User: A tryptophan sits in a loop at the binding site of my target, a (2Fe-2S)-binding protein from Sphingomonadaceae. How does my 74-residue minibinder meet it?

Target: MSDFSFTPVLPLADLAEGTAVPVAPRGEAVLLCMDEGVVYAIENRCSHLSESLASGKIKWGCIACPIHGARFDLATGEALSGPAKKTIRSFAVRIRDGMIEIASNI

Starting binder: QQQQKLSVEEAARILFKEFLRARRKGINSVKEFLRKNKRMVVEFLDKHAEEGDDEFEDELEEIMEEWLEQYEQQ

Co-folded model of the target and the binder:
């Protein structure tokens, strides 16, 4: 898993507090989320019905799926409540030269 | 038994008491408390908050932050 290669995916300035922005490095559906000044990267797919999480509400280190309210931990991808049961992927994040970068596993 | 939905103020009272206990362990902000206890908080809200109330969580946090501000000014 650990490939030390980080890929720039979005300027930090384009990710506002409390928001989520979808990106697709190498075609992989990833969601960048900002909560309490911390950037997270998770799979942009609710494990319940594979819906996008991009319009989900972010609170307290969690994002809620906009369709049925399944909540996921932003740091680990763990399903915390609602109909979803499976953990979704999470990705390592770093900020470099004003860019959000995620670890890519090629 | 019978679980009734709580008003946002009733939920805030319960969680604020837990927050004050957590302050003894070094957790000093409402946001930090809610985040560090996110599983408990989410499960509590699943049982007691009216489903589909998108503002409930925002109001809950706001009330608890107001109470902390008042508490600290004494």

Model: Every structure and binding effect here is computed, not measured. The binder surrounds target Trp60 with Leu34, Arg35, Val41 and Leu45 from helix 2, and Glu57 and Glu61 from helix 3. Its basic residues pair with target Glu36, Asp73 and Glu78, and its acidic ones with target Lys57, Lys59 and Arg71.

User: Does K31R/V42Y/D46E/E57V make it a weaker binder?

Model: Yes, it is predicted to be weaker. Binder Tyr42 reaches more of the target than valine does, but positions 46 and 57 both lose their salt bridges to target Arg71. Those losses may outweigh the added packing.

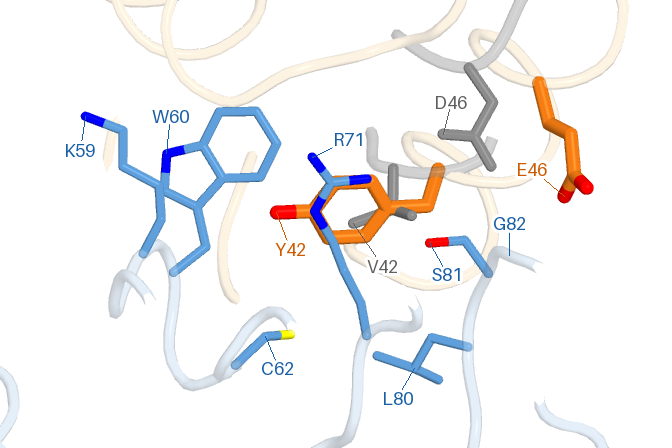
V42Y and D46E near target Trp60, Arg71 and Ser81, with old side chains gray, new ones orange and target residues blue. Only one of the repeated predictions is pictured each time, with dashes for its possible hydrogen bonds; the text counts only contacts that most of the models share.

User: Is the E32Y/R39Y mutant worth pursuing?

Model: No, it is expected to bind worse. On helix 2, position 32 has no lasting target contact either way, while Tyr39 replaces a salt bridge to target Glu78 with hydrogen bonds to Glu78 and Asp73. This acidic patch may prefer a positive charge.

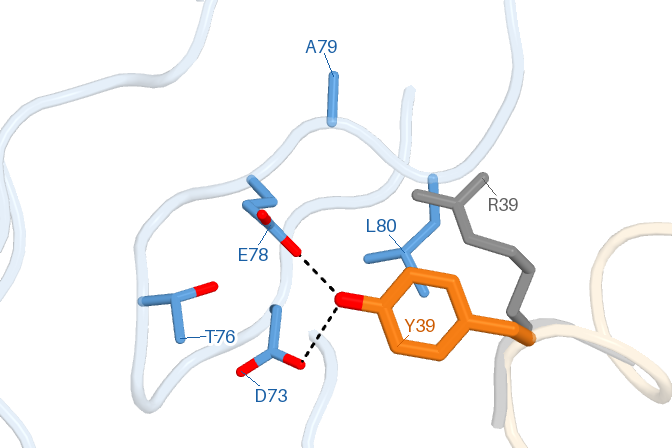
R39Y beside target Asp73, Glu78 and Leu80.

User: Characterise the effect of K38E/R39L/V42A/L45H.

Model: Very unfavourable: predicted binding suffers badly, and the binder cannot be placed reliably. Plausibly, Glu38 repels target Asp73, the lysine's partner, while the other helix 2 substitutions give up pairing with target Glu78 and hydrophobic bulk.

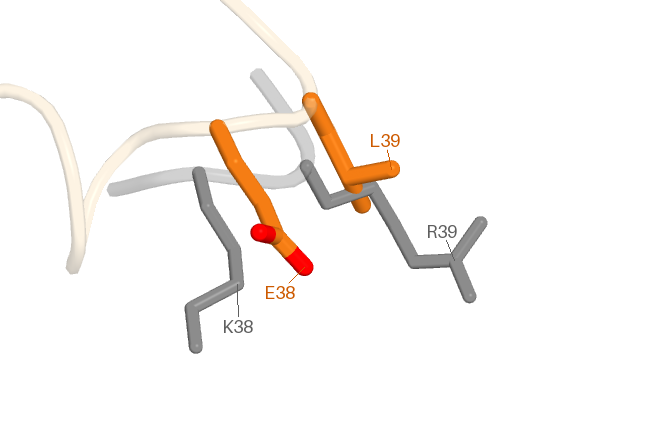
K38E and R39L, with the old binder overlaid on the new pose.

User: Is binding better after K38S/E57Q, or not?

Model: No, it is modelled as worse. Binder Lys38 bonds to the target's Gly61 backbone and pairs with its Asp73, whereas the short serine only grazes that patch. Binder Gln57 still lies against target Trp60 but loses the bridge to Arg71. Either loss could matter.

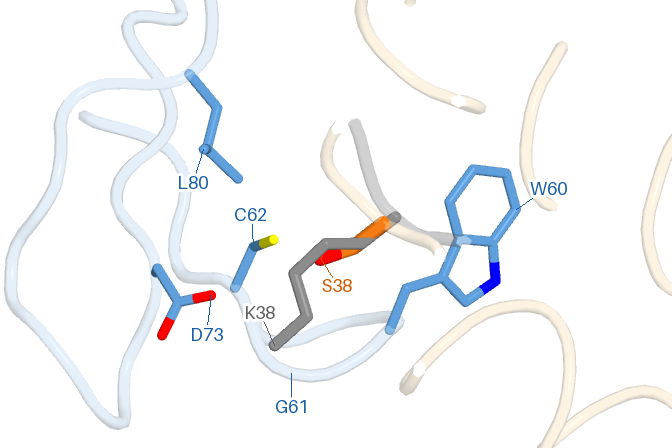
K38S near target Gly61, Cys62 and Asp73.

User: I'm thinking about L45A/D46G. Worth it?

Model: Probably not; binding is predicted to fall. Binder Ala45 no longer reaches target Trp60, and Gly46 cannot pair with target Arg71. Glycine may also loosen helix 2.

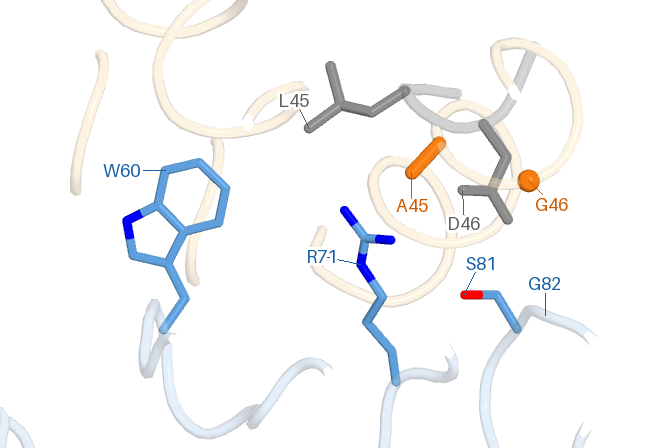
L45A and D46G near target Trp60 and Arg71.

User: Does L34F weaken binding?

Model: Not weaker, just about equivalent in the prediction. Either side chain rests against target Trp60, so a ring at this helix 2 position seems to add little. The starting design remains the running best.

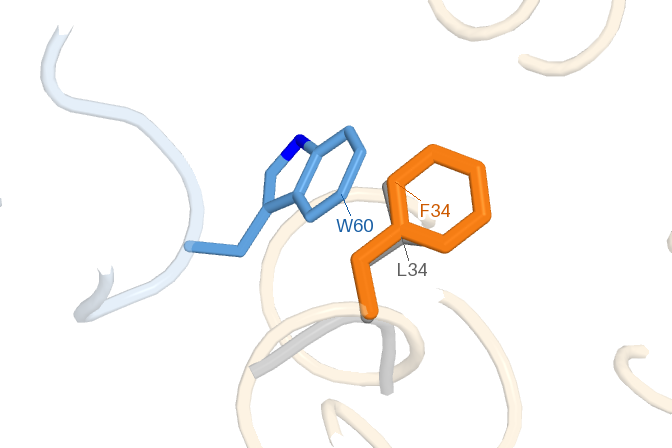
L34F beside target Trp60.

User: Is V42Y worth pursuing by itself?

Model: Yes, it is predicted to bind better, and it becomes the running best. Valine touches only target Arg71, while tyrosine spreads from helix 2 across target Trp60, Cys62, Arg71, Leu80 and Ser81. That coverage apparently outweighs the salt bridges lost by binder Arg35 and Asp46.

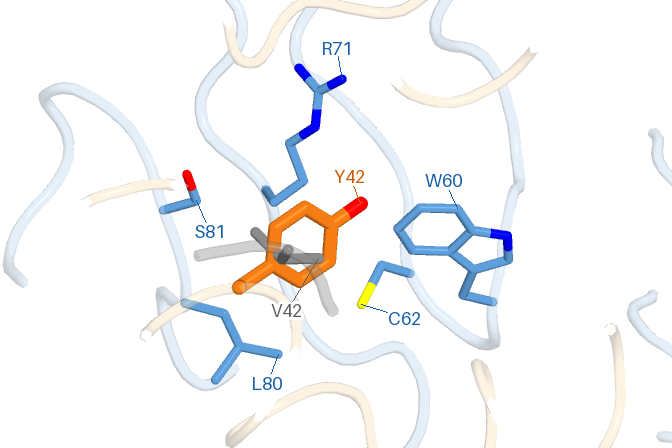
V42Y among target Trp60, Cys62, Arg71, Leu80 and Ser81.

User: Characterise the effect of adding Y71H.

Model: Neutral: computed binding is essentially unaltered. Binder position 71, on helix 3, makes no stable target contact with either ring, and the substitution is not kept.

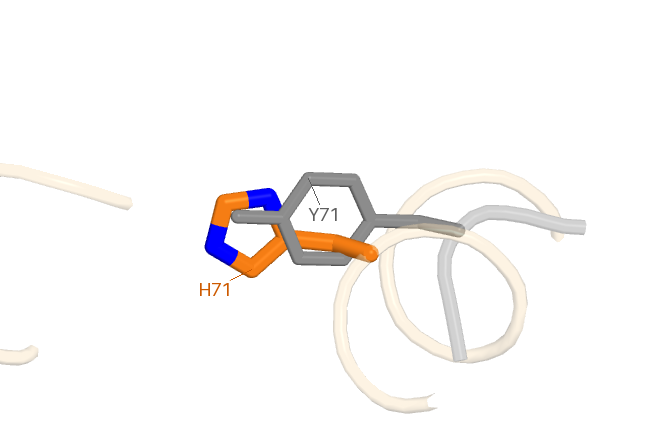
Y71H on the binder.

User: Is binding better after K38L/G52Y/D54L/E57F, or not?

Model: No, it is predicted to be far worse, with no dependable bound arrangement. In the running best, binder Lys38 pairs with target Asp73, and binder Asp54 and Glu57 with target Arg71. Hydrophobic replacements probably leave those target charges unsatisfied.

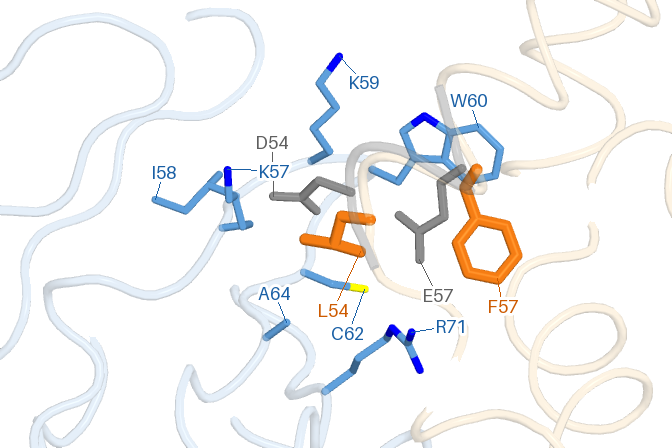
D54L and E57F near target Lys59, Trp60 and Arg71, with the old binder overlaid on the new pose.

User: I'm considering L34T/R39Q/D53Q/D54T. Worth it?

Model: Probably not; a large drop in binding is predicted. Binder Thr34 adds a hydrogen bond to target Trp60, and loop position 53 stays peripheral. However, Gln39 loses target Glu78, and Thr54 loses both target Arg71 and the backbone bond to Lys59. These missing polar links are the likely cost.

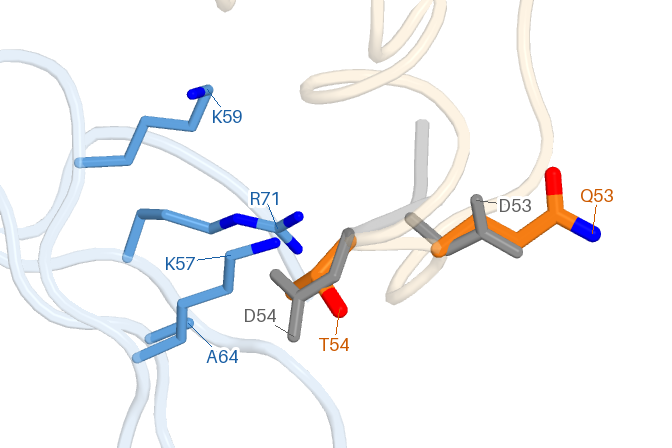
D53Q and D54T near target Lys57, Lys59 and Arg71.

User: Does Y42F/G52I/D54N/E57D make a weaker binder?

Model: Yes, weaker by prediction. Binder Phe42 keeps the tyrosine's partners, but Asn54 loses its links to target Arg71 and Lys59, and the shorter Asp57 also lets go of Lys59. Binder Val41 and Leu45 slip off target Trp60 too, so the cause may be spread out.

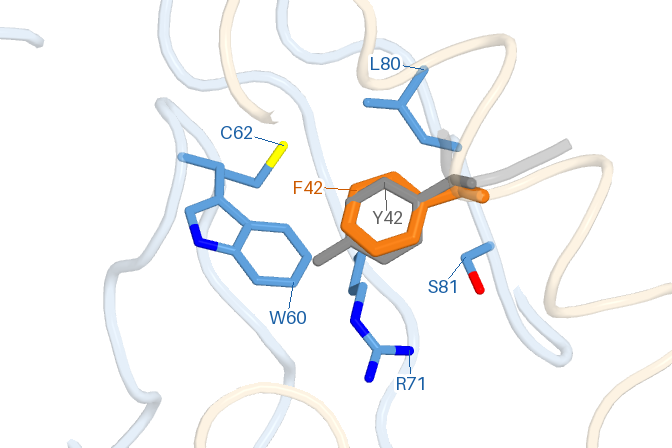
Y42F among target Trp60, Cys62, Arg71 and Leu80.

User: Is the K17E/D46E/E57V/L68F mutant worth pursuing?

Model: No, it is expected to bind far worse. Binder Val57 forfeits salt bridges to target Lys59 and Arg71, and Glu46 lacks the aspartate's hydrogen bond to target Ser81. Binder positions 17, on helix 1, and 68, on helix 3, lie off the interface, though indirect effects are possible.

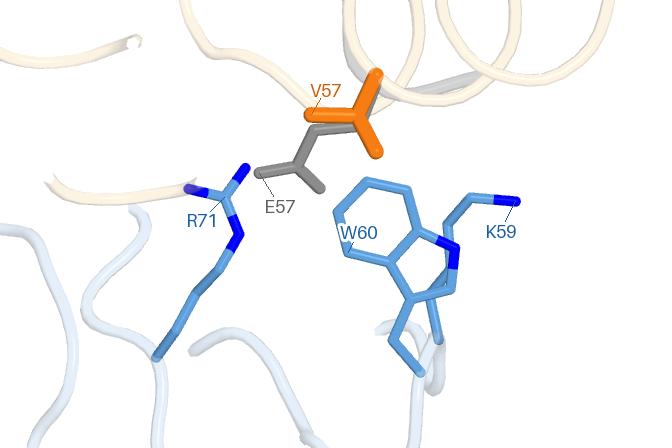
E57V near target Lys59, Trp60 and Arg71.

User: Characterise the effect of S29T/K38R/G52I/E57V.

Model: Neutral: modelled binding is about the same, so the running best stands. Binder Val57 again loses its salt bridges, while Arg38 keeps the pairing with target Asp73 and also lies against it. In the binder's loops, Thr29 stays clear of the target and Ile52 just brushes it. Arg38 or Ile52 may offset a cost from Val57.

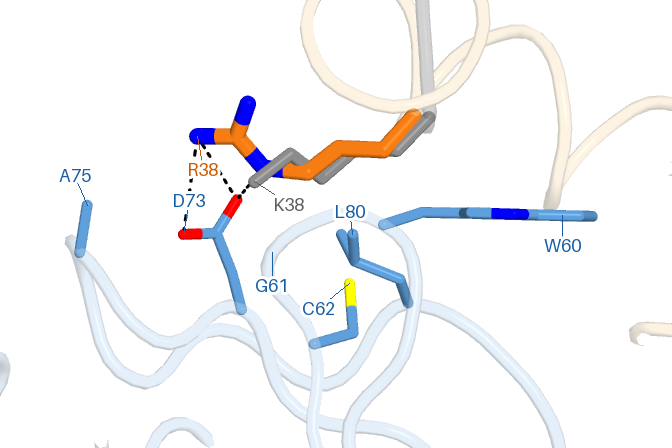
K38R near target Gly61, Cys62 and Asp73.

User: Is binding better after K31R/K38R/D46E/L68F, or not?

Model: Better, yes, by prediction, and all four join V42Y in the running best. On helix 2, Arg31 settles against target Glu36, which lysine only skims. Arg38 trades a bond to the target's Gly61 backbone for broader packing, keeping the Asp73 bridge. Binder Glu46 loses the bond to target Ser81, and Phe68 stays off the interface. The arginines are plausible contributors, but neither is isolated.

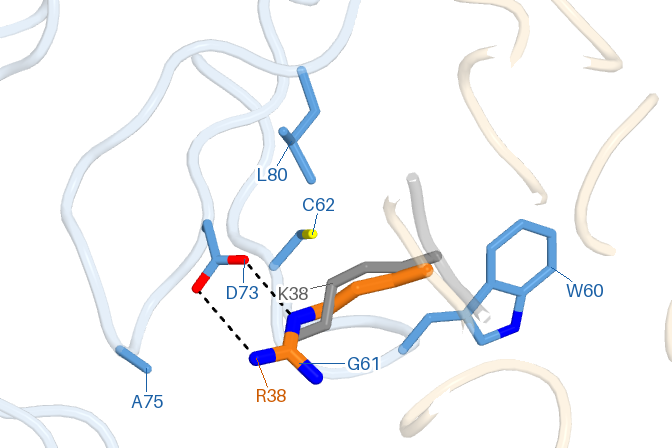
K38R beside target Gly61, Cys62, Asp73 and Leu80.

User: I'm thinking about V41L/E61F. Worth it?

Model: Probably not; binding is predicted to fall sharply. Binder Leu41 touches target Trp60 as valine does. Phe61 touches it too, but cannot accept the glutamate's hydrogen bond from the indole NH. Binder Asp54 and Glu57 also lose polar links, suggesting that helix 3 sits differently.

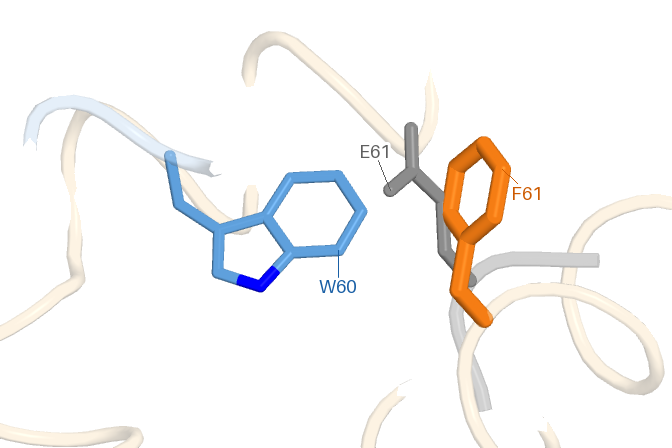
E61F beside target Trp60.

User: Does E61I alone weaken binding?

Model: Yes, it is computed to be much weaker, and no trustworthy pose emerges. This isolates binder Glu61. Its hydrogen bond to target Trp60, which isoleucine cannot make, probably helps anchor the interface.

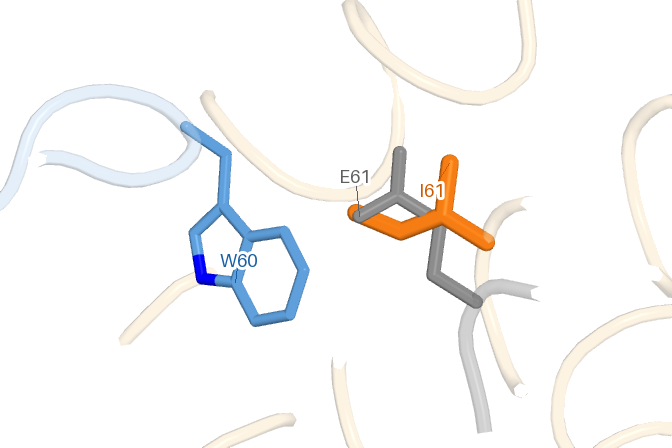
E61I with target Trp60.

User: Is G52I/F56M worth pursuing?

Model: Yes, it is predicted to bind better, and both substitutions enter the running best. The contacts explain little: loop residue Ile52 only grazes the target, as glycine does, and position 56 on helix 3 has no lasting contact either way. Binder Leu60 now meets target Trp60, perhaps through repacking within the binder.

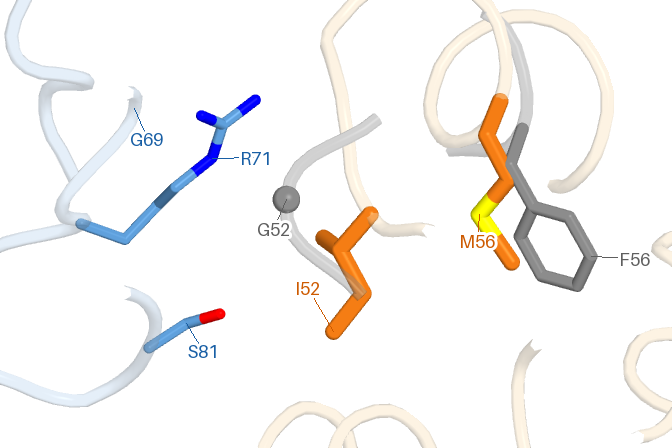
G52I and F56M, with target Gly69, Arg71 and Ser81.

User: Characterise the effect of I14V/R38K/I52G/D54N.

Model: Very unfavourable: predicted binding drops steeply. Binder Asn54 loses the salt bridge to target Arg71, and its backbone bond moves from target Lys59 to Lys57. Lys38 and Gly52 undo retained substitutions, although the lysine still pairs with target Asp73. Binder position 14, on helix 1, stays away from the target. The blame cannot be pinned on any one change.

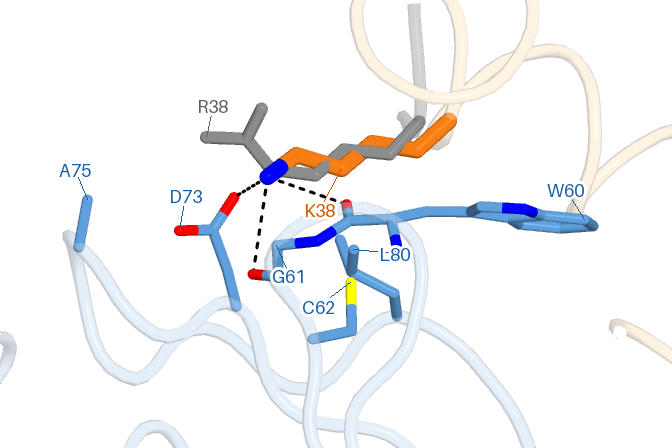
R38K near target Trp60, Gly61 and Asp73.

User: Which design is best overall?

Model: The one carrying K31R/K38R/V42Y/D46E/G52I/F56M/L68F. It is predicted to bind far better than the start, with a confidently modelled interface.

Final binder: QQQQKLSVEEAARILFKEFLRARRKGINSVREFLRKNRRMVYEFLEKHAEEIDDEMEDELEEIMEEWFEQYEQQ

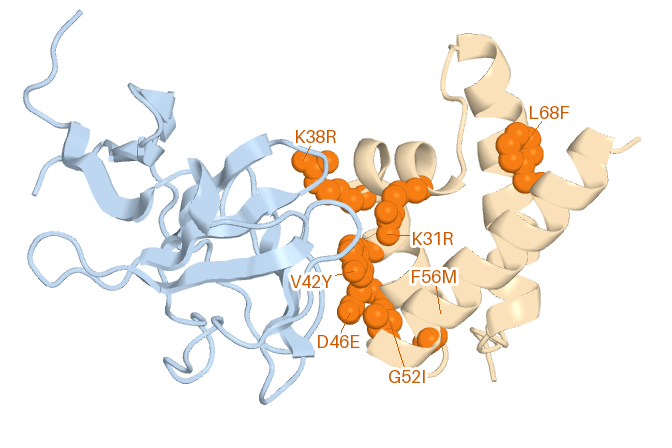
The whole final complex, with the target pale blue, the binder pale orange and side chains that differ from the start as orange spheres.

User: What does this target want from a binder?

Model: The predictions favour a hydrophobic collar around target Trp60, formed by binder Leu34, Val41, Leu45 and Leu60, with Glu61 accepting the indole's hydrogen bond. They also favour a broad aromatic side chain at binder position 42, where tyrosine spans the surface from target Trp60 to Ser81. Tyr42 and Glu61 have the clearest support, since each is examined alone.

Around that core, they favour matched charges. Binder arginines at 31, 35, 38 and 39 face target Glu36, Asp35, Asp73 and Glu78, while binder Asp54, Glu57 and Asp58 meet the basic patch of target Lys59 and Arg71.

They disfavour a hydrophobic residue at binder position 61, trimming positions 45 and 46 together, and removing the charge at 38, 39 or 54, although the evidence on those charges comes from combined substitutions. Binder Glu57 is also worth keeping, even though one mutant absorbs its loss.